# A nanobody against a DUF433 domain-containing protein

An arginine in a loop of the target, a DUF433 domain-containing protein from Cyanophyceae, met several side chains of the starting nanobody at once. All structures and binding effects described here were computed, and none was measured.

Target sequence: MIQSLIQLHDYFYVLASDDIRIKGTRISIEQILYEYLYNHQSPEEIQKHFTTVTLEQIYATILYYFRNQEQVSDYLENWLTATNQAETEHDQNPPTVVKRLLKLKAEQEAVKVSQECP

Starting nanobody: QVKLQESGGGLVQPGGSLRLSCASSVPLSKFDEFGWYRQAPGKQRELVAGILSSGITYYADSVKGRFTISRDDAKNTVFLQMNSLTTEDTAVYYCNAYLRRGGGEYDYWGQGTQVTVSS

Here is the predicted structure of the unmutated complex.
């Protein structure tokens, strides 16, 4: 039985036009929908990657996309454009290499800060 | 080093109030978001409230209307005002600072402050 007071929009925090998150988590709908639409992952496989998100919440996110396809497609396109632009500005090499180098650099800064810890 | 220090926890009766503070060793403007999380014994840490650099706030359903997250950039401090407390709110409360930079995501955590709601 579906709870009579739960509406589809009640699954989400709409924080801004470009920031829609699954309630109870910091996980954004674009993280879920990217896996479903572009990486062709099943809801069950997606849930394995996002263990704080329930299967119910994943299906709600997919339904939200299909109920609002034009708006959510624009949302996803804007997110993908911003993500690719950020990667291009930081790296002319493959994105994975840049992400590894930036991670290493951040870890080195964290080590320096912790060694200077009072 | 980023250091977050929570304070304001303690023992309080049901229906009472507490105000938690989270002092940051660096300006709050360095981060994209702050949050309060809590963890009761034997349970997973759960999100309680968040506040974005834009000032937008959001809350777990279980605390909405009773708790208020706020920030004071001049004091480098984030607050959680907790009203109408019940025994279900008993937990260790953690301050979190969140930063997205260069394709990576970084979380910084305080040590936690105990909140106990008991008659």
């Amino acid at each position: 039985m579906i709870q009579s007071l739960i509406q589809l929009h009640d699954y989400f925090y709409v924080l801004a036009s470009d920031d829609i998150r699954i309630k109870g988590t910091r996980i954004s709908i674009e993280q879920i929908l990217y896996e479903y639409l572009y990486n062709h992952q099943s809801p069950e496989e997606i849930q394995k990657h996002f263990t704080t998100v329930t299967l119910e919440q994943i299906y709600a996110t997919i339904l939200y996309y299909f109920r609002n396809q034009e708006q959510v497609s624009d949302y996803l396109e804007n997110w993908l454009t911003a993500t690719n632009q950020a990667e291009t500005e930081h790296d002319q090499n493959p994105p994975t290499v840049v992400k590894r180098l930036l991670k290493l650099k951040a870890e080195q800064e964290a080590v320096k800060v912790s060694q200077e810890c009072p | 080093q980023v250091k977050l220090q929570e304070s304001g926890g303690g023992l309080v009766q049901p229906g009472g109030s507490l105000r938690l503070s989270c002092a940051s060793s660096v300006p709050l403007s360095k981060f994209d978001e702050f949050g309060w999380y809590r963890q009761a014994p034997g349970k997973q840490r759960e999100l309680v409230a968040g506040i974005l650099s834009s000032g937008i706030t959001y809350y777990a359903d279980s605390v909405k209307g009773r708790f208020t997250i706020s920030r004071d950039d001049a004091k480098n401090t984030v607050f959680l005002q907790m009203n109408s407390l019940t025994t279900e709110d008993t937990a260790v409360y953690y301050c979190n600072a969140y930063l997205r930079r260069g394709g990576g995501e970084y979380d910084y955590w305080g040590q936690g402050t105990q909140v106990t709601v008991s008659s």

Numbering is sequential along each chain rather than by an antibody scheme. That arginine, R26, lay in the target's K23–R26 loop, near strand residues Y13, L15 and R21. Each variant was built on and compared with the working design, the best so far; its changes were discarded unless stated otherwise.

## 1. N96F + Y98F + Y106I

In the binder's CDR3, N96 hydrogen-bonded to target R26, Y98 lay against it, and Y106 touched target A106. The variant ranked higher and became the working design.

The pose shifted: F96 and framework L47 packed on R26, F98 only grazed it, and I106 had no steady partner. Salt bridges from binder E33 to R26 and binder D61 to target K23 were lost. An aromatic ring can cover arginine's flat guanidinium group, which may have compensated.

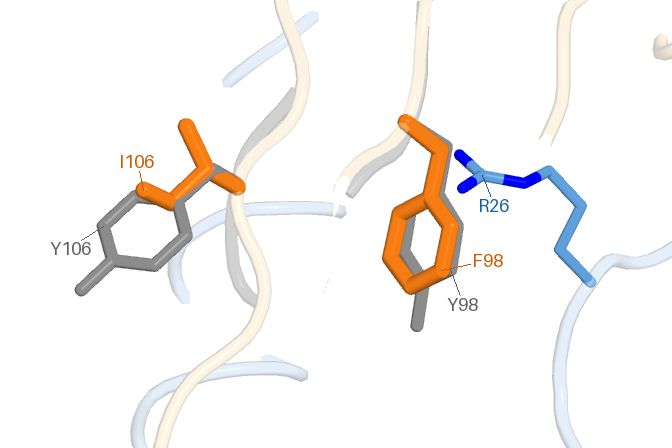
Y106I and Y98F near target R26, with old side chains gray, new ones orange and target residues blue. These views use one predicted model apiece and draw its polar contacts as dashes; a bond that most other predictions lack is treated as absent in the text.

## 2. F96N + R101E + D107E

Binder F96 rested on target R26, D107 formed a salt bridge with it, and R101 had no lasting contact. Predicted affinity decreased.

N96 regained its hydrogen bond, E107 kept the bridge and E101 stayed free. Binder F98 moved onto R26 as L47 left it. Nonpolar cover from position 96 may have been worth more than the hydrogen bond.

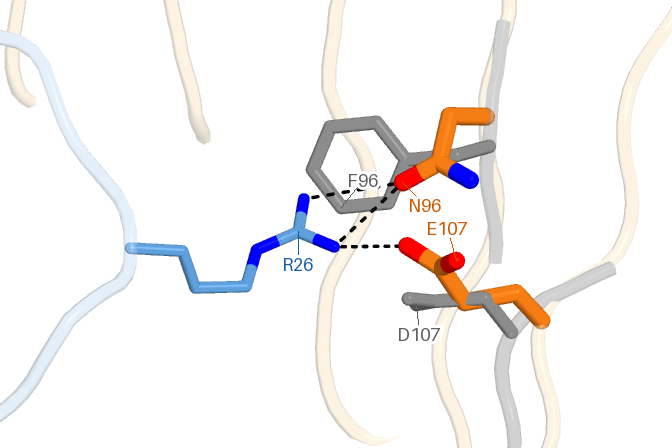
D107E and F96N beside target R26.

## 3. E33S + F98L + D107S

The binder's E33, in CDR1, paired with target R21, while D107 paired with target R26 and F98 brushed it. This variant ranked far lower.

No reliable pose emerged. Serine is short and neutral, so the likely cost was removing both acids facing the arginines.

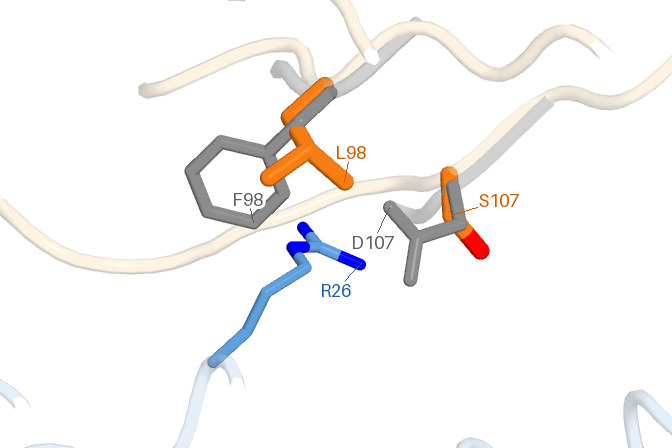
F98L and D107S overlaid on the earlier pose near target R26.

## 4. K30A + R100K + G104D

Binder K30 in CDR1, and R100 and G104 in CDR3, had no steady target contacts. Predicted affinity was essentially unchanged, and the working design stayed.

A30 packed on the target's helical L101, and binder D61 recovered its bridge to target K23, while K100 and D104 remained free. The added contacts brought no evident net benefit.

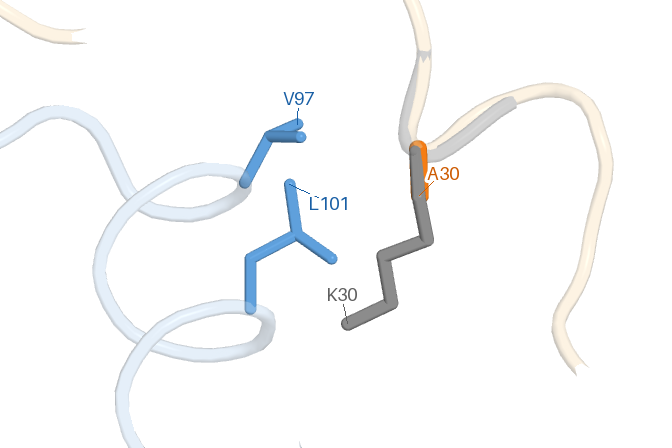
K30A with target V97 and L101.

## 5. E33L + L52F + G103R

Binder E33 bridged to target R21, L52 in CDR2 packed on target L15, and G103 skimmed target A86 and E87. The combination underperformed badly in silico.

It could not be placed with confidence. Leucine cannot balance arginine's charge, and the two bulkier residues may have added crowding.

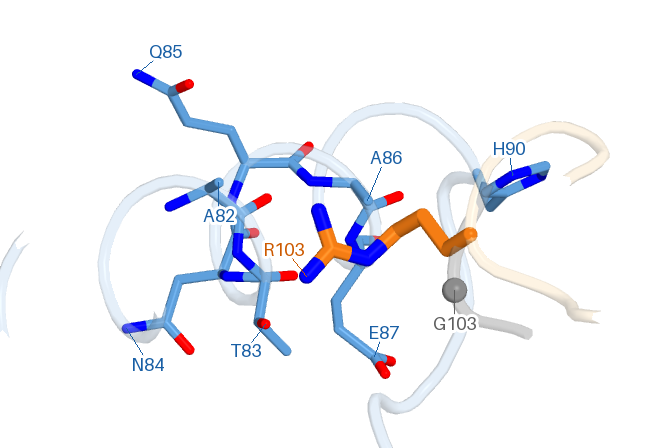
G103R overlaid on the earlier pose near target T83, A86, E87 and H90.

## 6. I56L + Y59W + G102P

In CDR2, I56 packed on target L15 and the backbone of Y59 hydrogen-bonded to target Y13; CDR3's G102 lightly touched target A86 and H90. Predicted affinity was lower.

Both CDR2 contacts survived in a shifted pose, and P102 packed on H90. The contacts did not explain the loss, although proline may have restricted the loop.

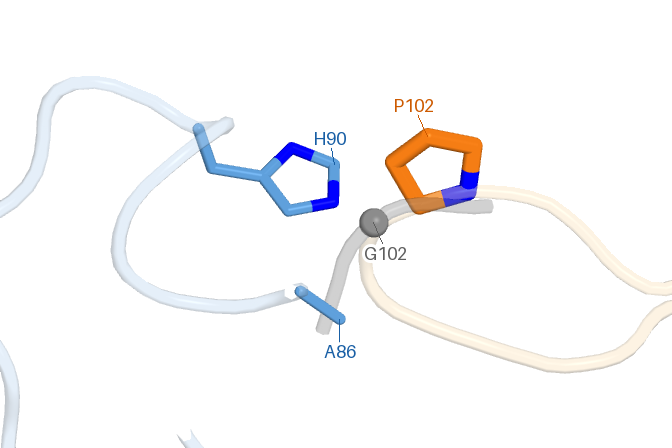
G102P beside target A86 and H90.

## 7. F98L + G103A + E105D

Binder F98 grazed target R26, G103 grazed target A86 and E87, and E105 had no steady partner. These changes were expected to reduce affinity sharply.

L98, A103 and D105 made only glancing contacts, with target R26, T83/E87 and Q31 respectively. The shifted pose brought binder R100 close to target R21, so repulsion between positive charges may have contributed.

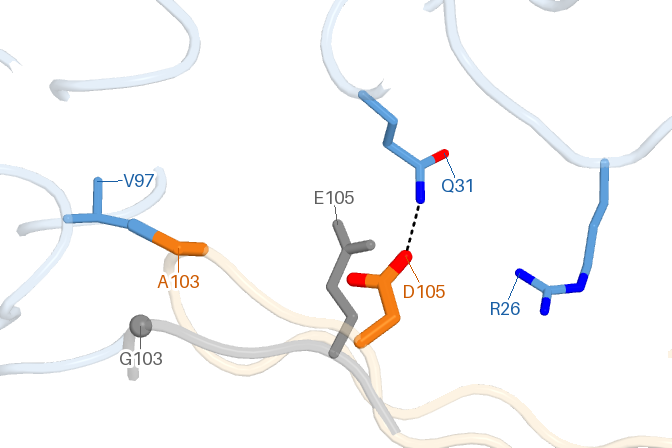
G103A and E105D with target R26, Q31 and V97.

## 8. R100K + R101E + G103L

Neither of these binder arginines held a target contact, and G103 sat at the edge of target A86 and E87. The variant outperformed the working design in silico and replaced it.

L103 packed on E87, and binder D61 again bridged to target K23; K100 and E101 stayed unengaged. Leucine supplied nonpolar surface that glycine lacked, and a less positive CDR3 may have suited the basic site. Neither effect was isolated.

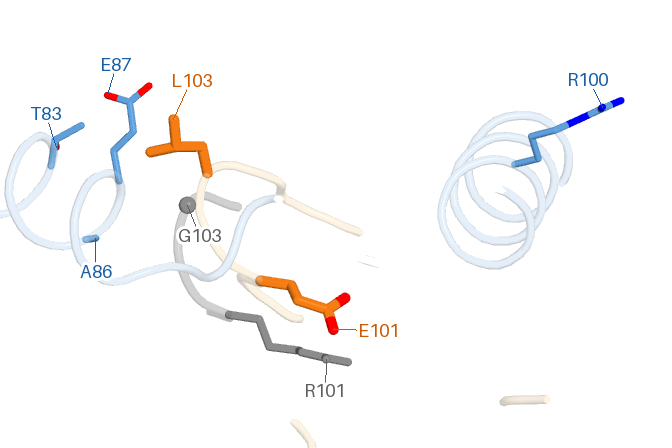
G103L and R101E with target T83, A86, E87 and R100.

## 9. Y58L + L103R + D107E

Binder Y58 in CDR2 lay across target Y13 and L15, L103 contacted target E87, and D107 paired with target R26. Predicted affinity decreased steeply.

There was no dependable pose. E107 had kept the bridge in variant 2, which put more suspicion on losing the broad tyrosine ring or charging position 103.

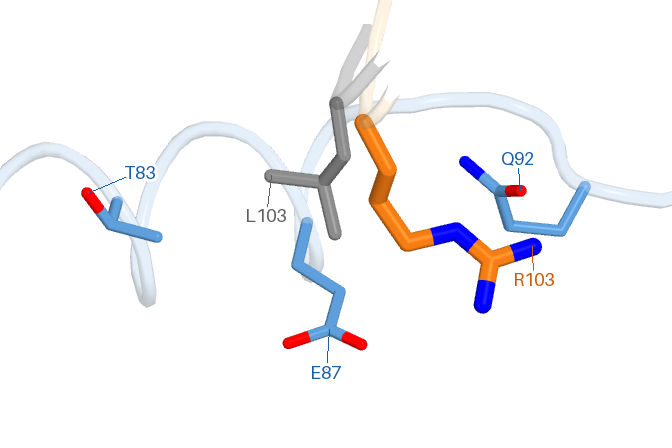
L103R overlaid on the earlier pose near target T83, E87 and Q92.

## 10. L52I + I56V

Binder L52 and I56 both packed on target L15. Predicted affinity increased, and both changes were carried forward.

I52 and V56 kept that packing as the pose adjusted. These compact, β-branched side chains may have fitted the strand more closely. In this design, binder E33 bridged to both target R21 and R26, and binder L103 lay on the target's helical V98.

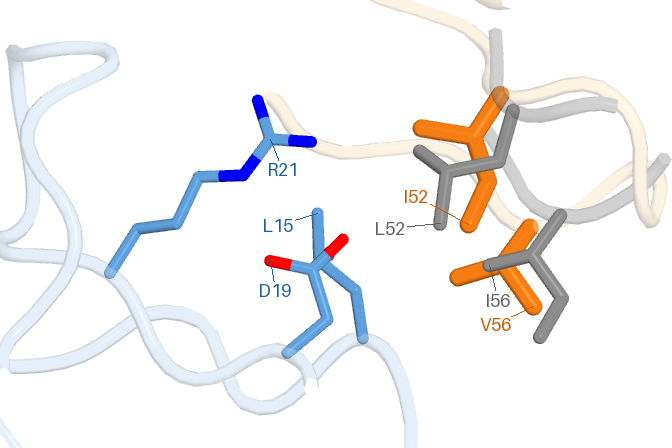
L52I and I56V with target L15, D19 and R21.

## 11. Y58I + Y59W + D107Q

Binder Y58 covered target Y13 and L15, Y59 bonded to Y13 through its backbone, and D107 was paired with target R26. The variant ranked much lower.

Its pose was too uncertain to interpret. W59 had preserved the backbone bond in variant 6, so losing the ring at 58 or the charge at 107 seemed the likelier cause.

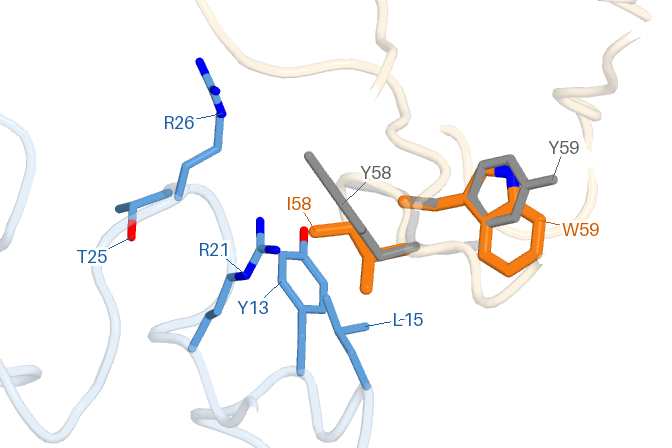
Y58I and Y59W overlaid on the earlier pose near target Y13, L15 and R21.

## 12. T57I + F98Y + G104N

Binder T57, F98 and G104 made only light contact, with target L15, R26 and V97 respectively. The changes were expected to reduce affinity.

Y98 packed on R26, but I57 and N104 had no steady partners, and binder I52 came off L15. The loss on the strand possibly outweighed the closer contact with the arginine.

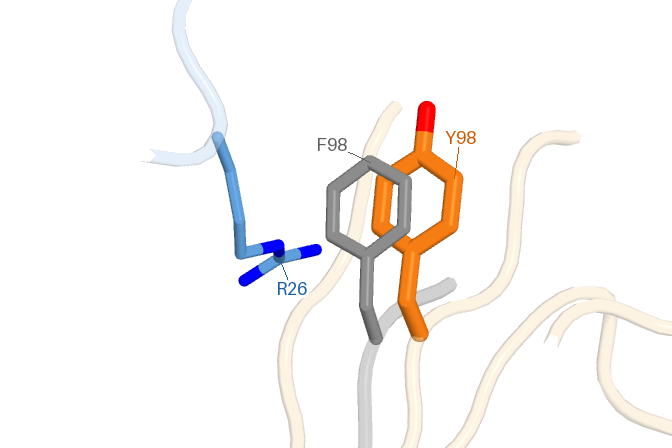
F98Y beside target R26.

## 13. E33W + F98Y

Binder E33 bridged to target R21 and R26, while F98 brushed R26. Predicted affinity was far lower.

No credible pose was obtained. Since Y98 had allowed one in variant 12, the likelier culprit was tryptophan, a bulky neutral group replacing the acid shared by the arginines.

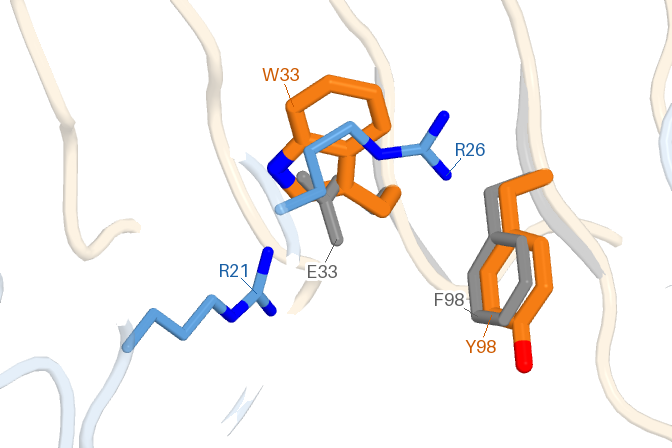
E33W and F98Y overlaid on the earlier pose near target R21 and R26.

## 14. E33Q + V56I + L103F

Binder E33 paired with both target arginines, V56 packed on target L15, and L103 on target V98. In silico, this variant underperformed by a wide margin.

Again the binding mode was unresolved. Glutamine keeps glutamate's size but not its charge, suggesting that charge mattered at 33, though the two enlarged side chains could have shared the blame.

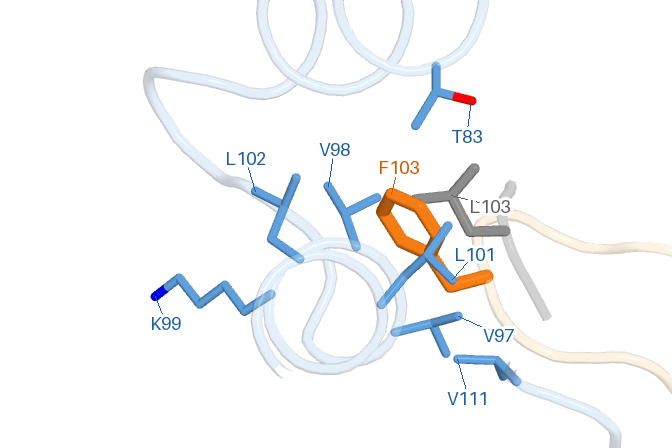
L103F overlaid on the earlier pose near target V97, V98, L101 and L102.

## 15. V56I + F98V + I106Y

Binder V56 rested on target L15, F98 skimmed target R26, and I106 had no regular partner. Predicted affinity decreased greatly.

The pose moved, yet I56 still packed on L15, and V98 and Y106 both grazed R26. Such similar contacts did not account for so large a drop.

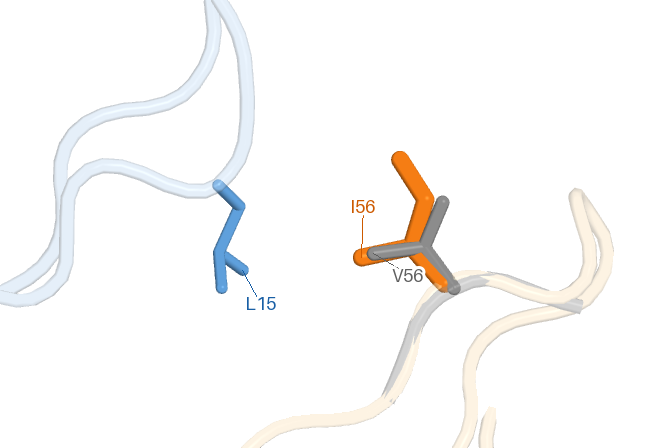
V56I beside target L15.

## 16. V56N + F98L + L103G

The binder's V56 and L103 packed on target L15 and V98, and its F98 lightly touched target R26. The result ranked far below the working design.

N56 hydrogen-bonded to the L15 backbone, and G103 only brushed target K99 and K103. R26 gained packing from binder L98 and a bond to the backbone of binder G104, but lost framework Y37 and the D107 bridge. Binder E105 also approached the like-charged target E107. The new hydrogen bonds apparently could not repay the lost packing and charge pairing.

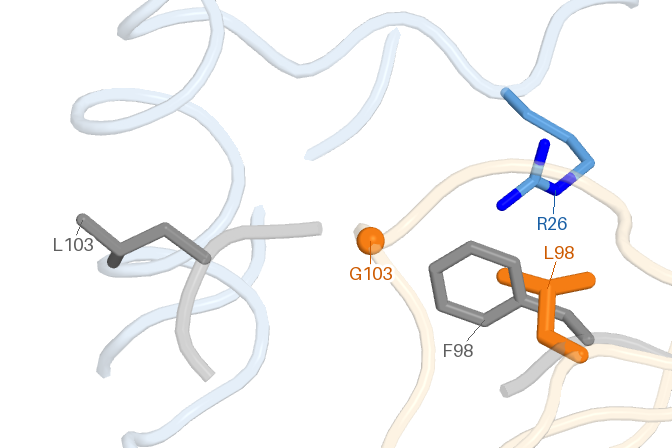
L103G and F98L with target R26.

## 17. F96N + I106Y

Binder F96 packed on target R26, whereas I106 made no steady contact. Restoring the starting residues was expected to reduce affinity substantially.

N96 hydrogen-bonded to R26, binder Y58 gained a hydrogen bond to target R21, and Y106 stayed free. Framework Y37 and L47 both stopped packing on R26. Together with variant 2, this suggested that F96 supported a nonpolar enclosure around the arginine.

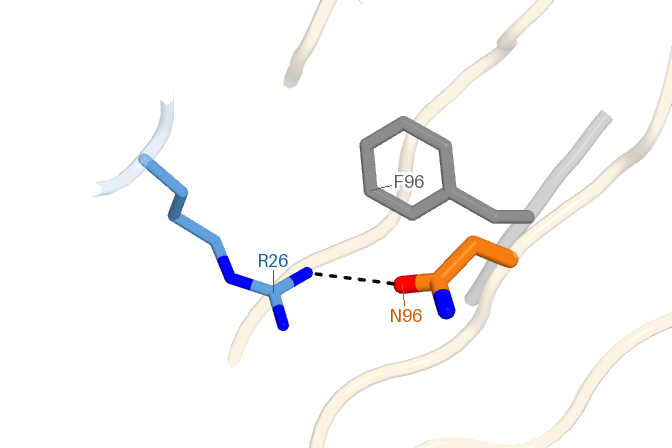
F96N beside target R26.

## 18. I52L + V56I + L103G

Binder I52 and V56 lay against target L15, and L103 against target V98. With these reversions, predicted affinity was much lower.

I56 kept its packing, but L52 only skimmed target L15, D19 and R21, and G103 had no steady contact. Loosening the hold on both strand and helix was the probable cost.

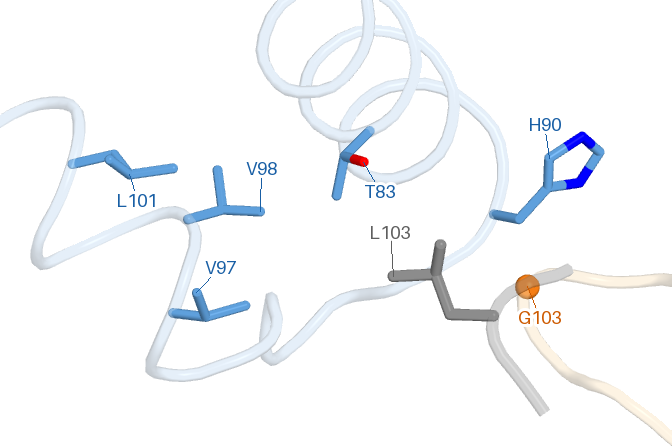
L103G with target T83, V97, V98 and L101.

## The final design

Variant 10 was the best overall and ranked far higher than the start, with a moderately confident predicted interface. It carried L52I + I56V + N96F + Y98F + R100K + R101E + G103L + Y106I.

Final nanobody: QVKLQESGGGLVQPGGSLRLSCASSVPLSKFDEFGWYRQAPGKQRELVAGIISSGVTYYADSVKGRFTISRDDAKNTVFLQMNSLTTEDTAVYYCFAFLKEGLGEIDYWGQGTQVTVSS

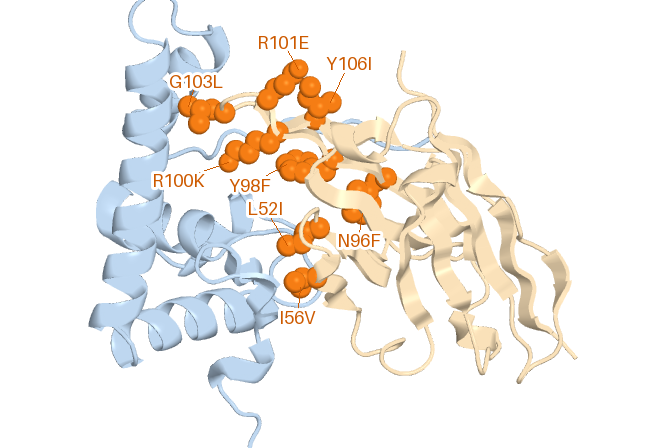
The final complex, with the target pale blue, the binder pale orange and side chains that differ from the start as orange spheres.

## What the predictions favor

Every variant combined changes, so these preferences are inferences. Around target R26, the predictions favor acids together with nonpolar cover: binder E33, shared with target R21, and D107 for charge, and F96, Y37 and L47 for packing. L47 also covers target G24 and T25, while binder D61 pairs with target K23. Phenylalanine is favored at binder position 98 despite its slight contact.

On the target's strand, they favor compact, branched I52 and V56 against L15, an aromatic Y58 across Y13 and L15, and the backbone bond from binder position 59 to Y13. Against the target's helical V98, leucine is favored at binder position 103.

They argue against neutralizing binder positions 33 or 107, or replacing the ring at 58 with an aliphatic side chain; every variant that did so lacked a reliable pose. They also disfavor glycine or arginine in place of L103, and trading packing at 56 or 96 for a hydrogen bond from asparagine.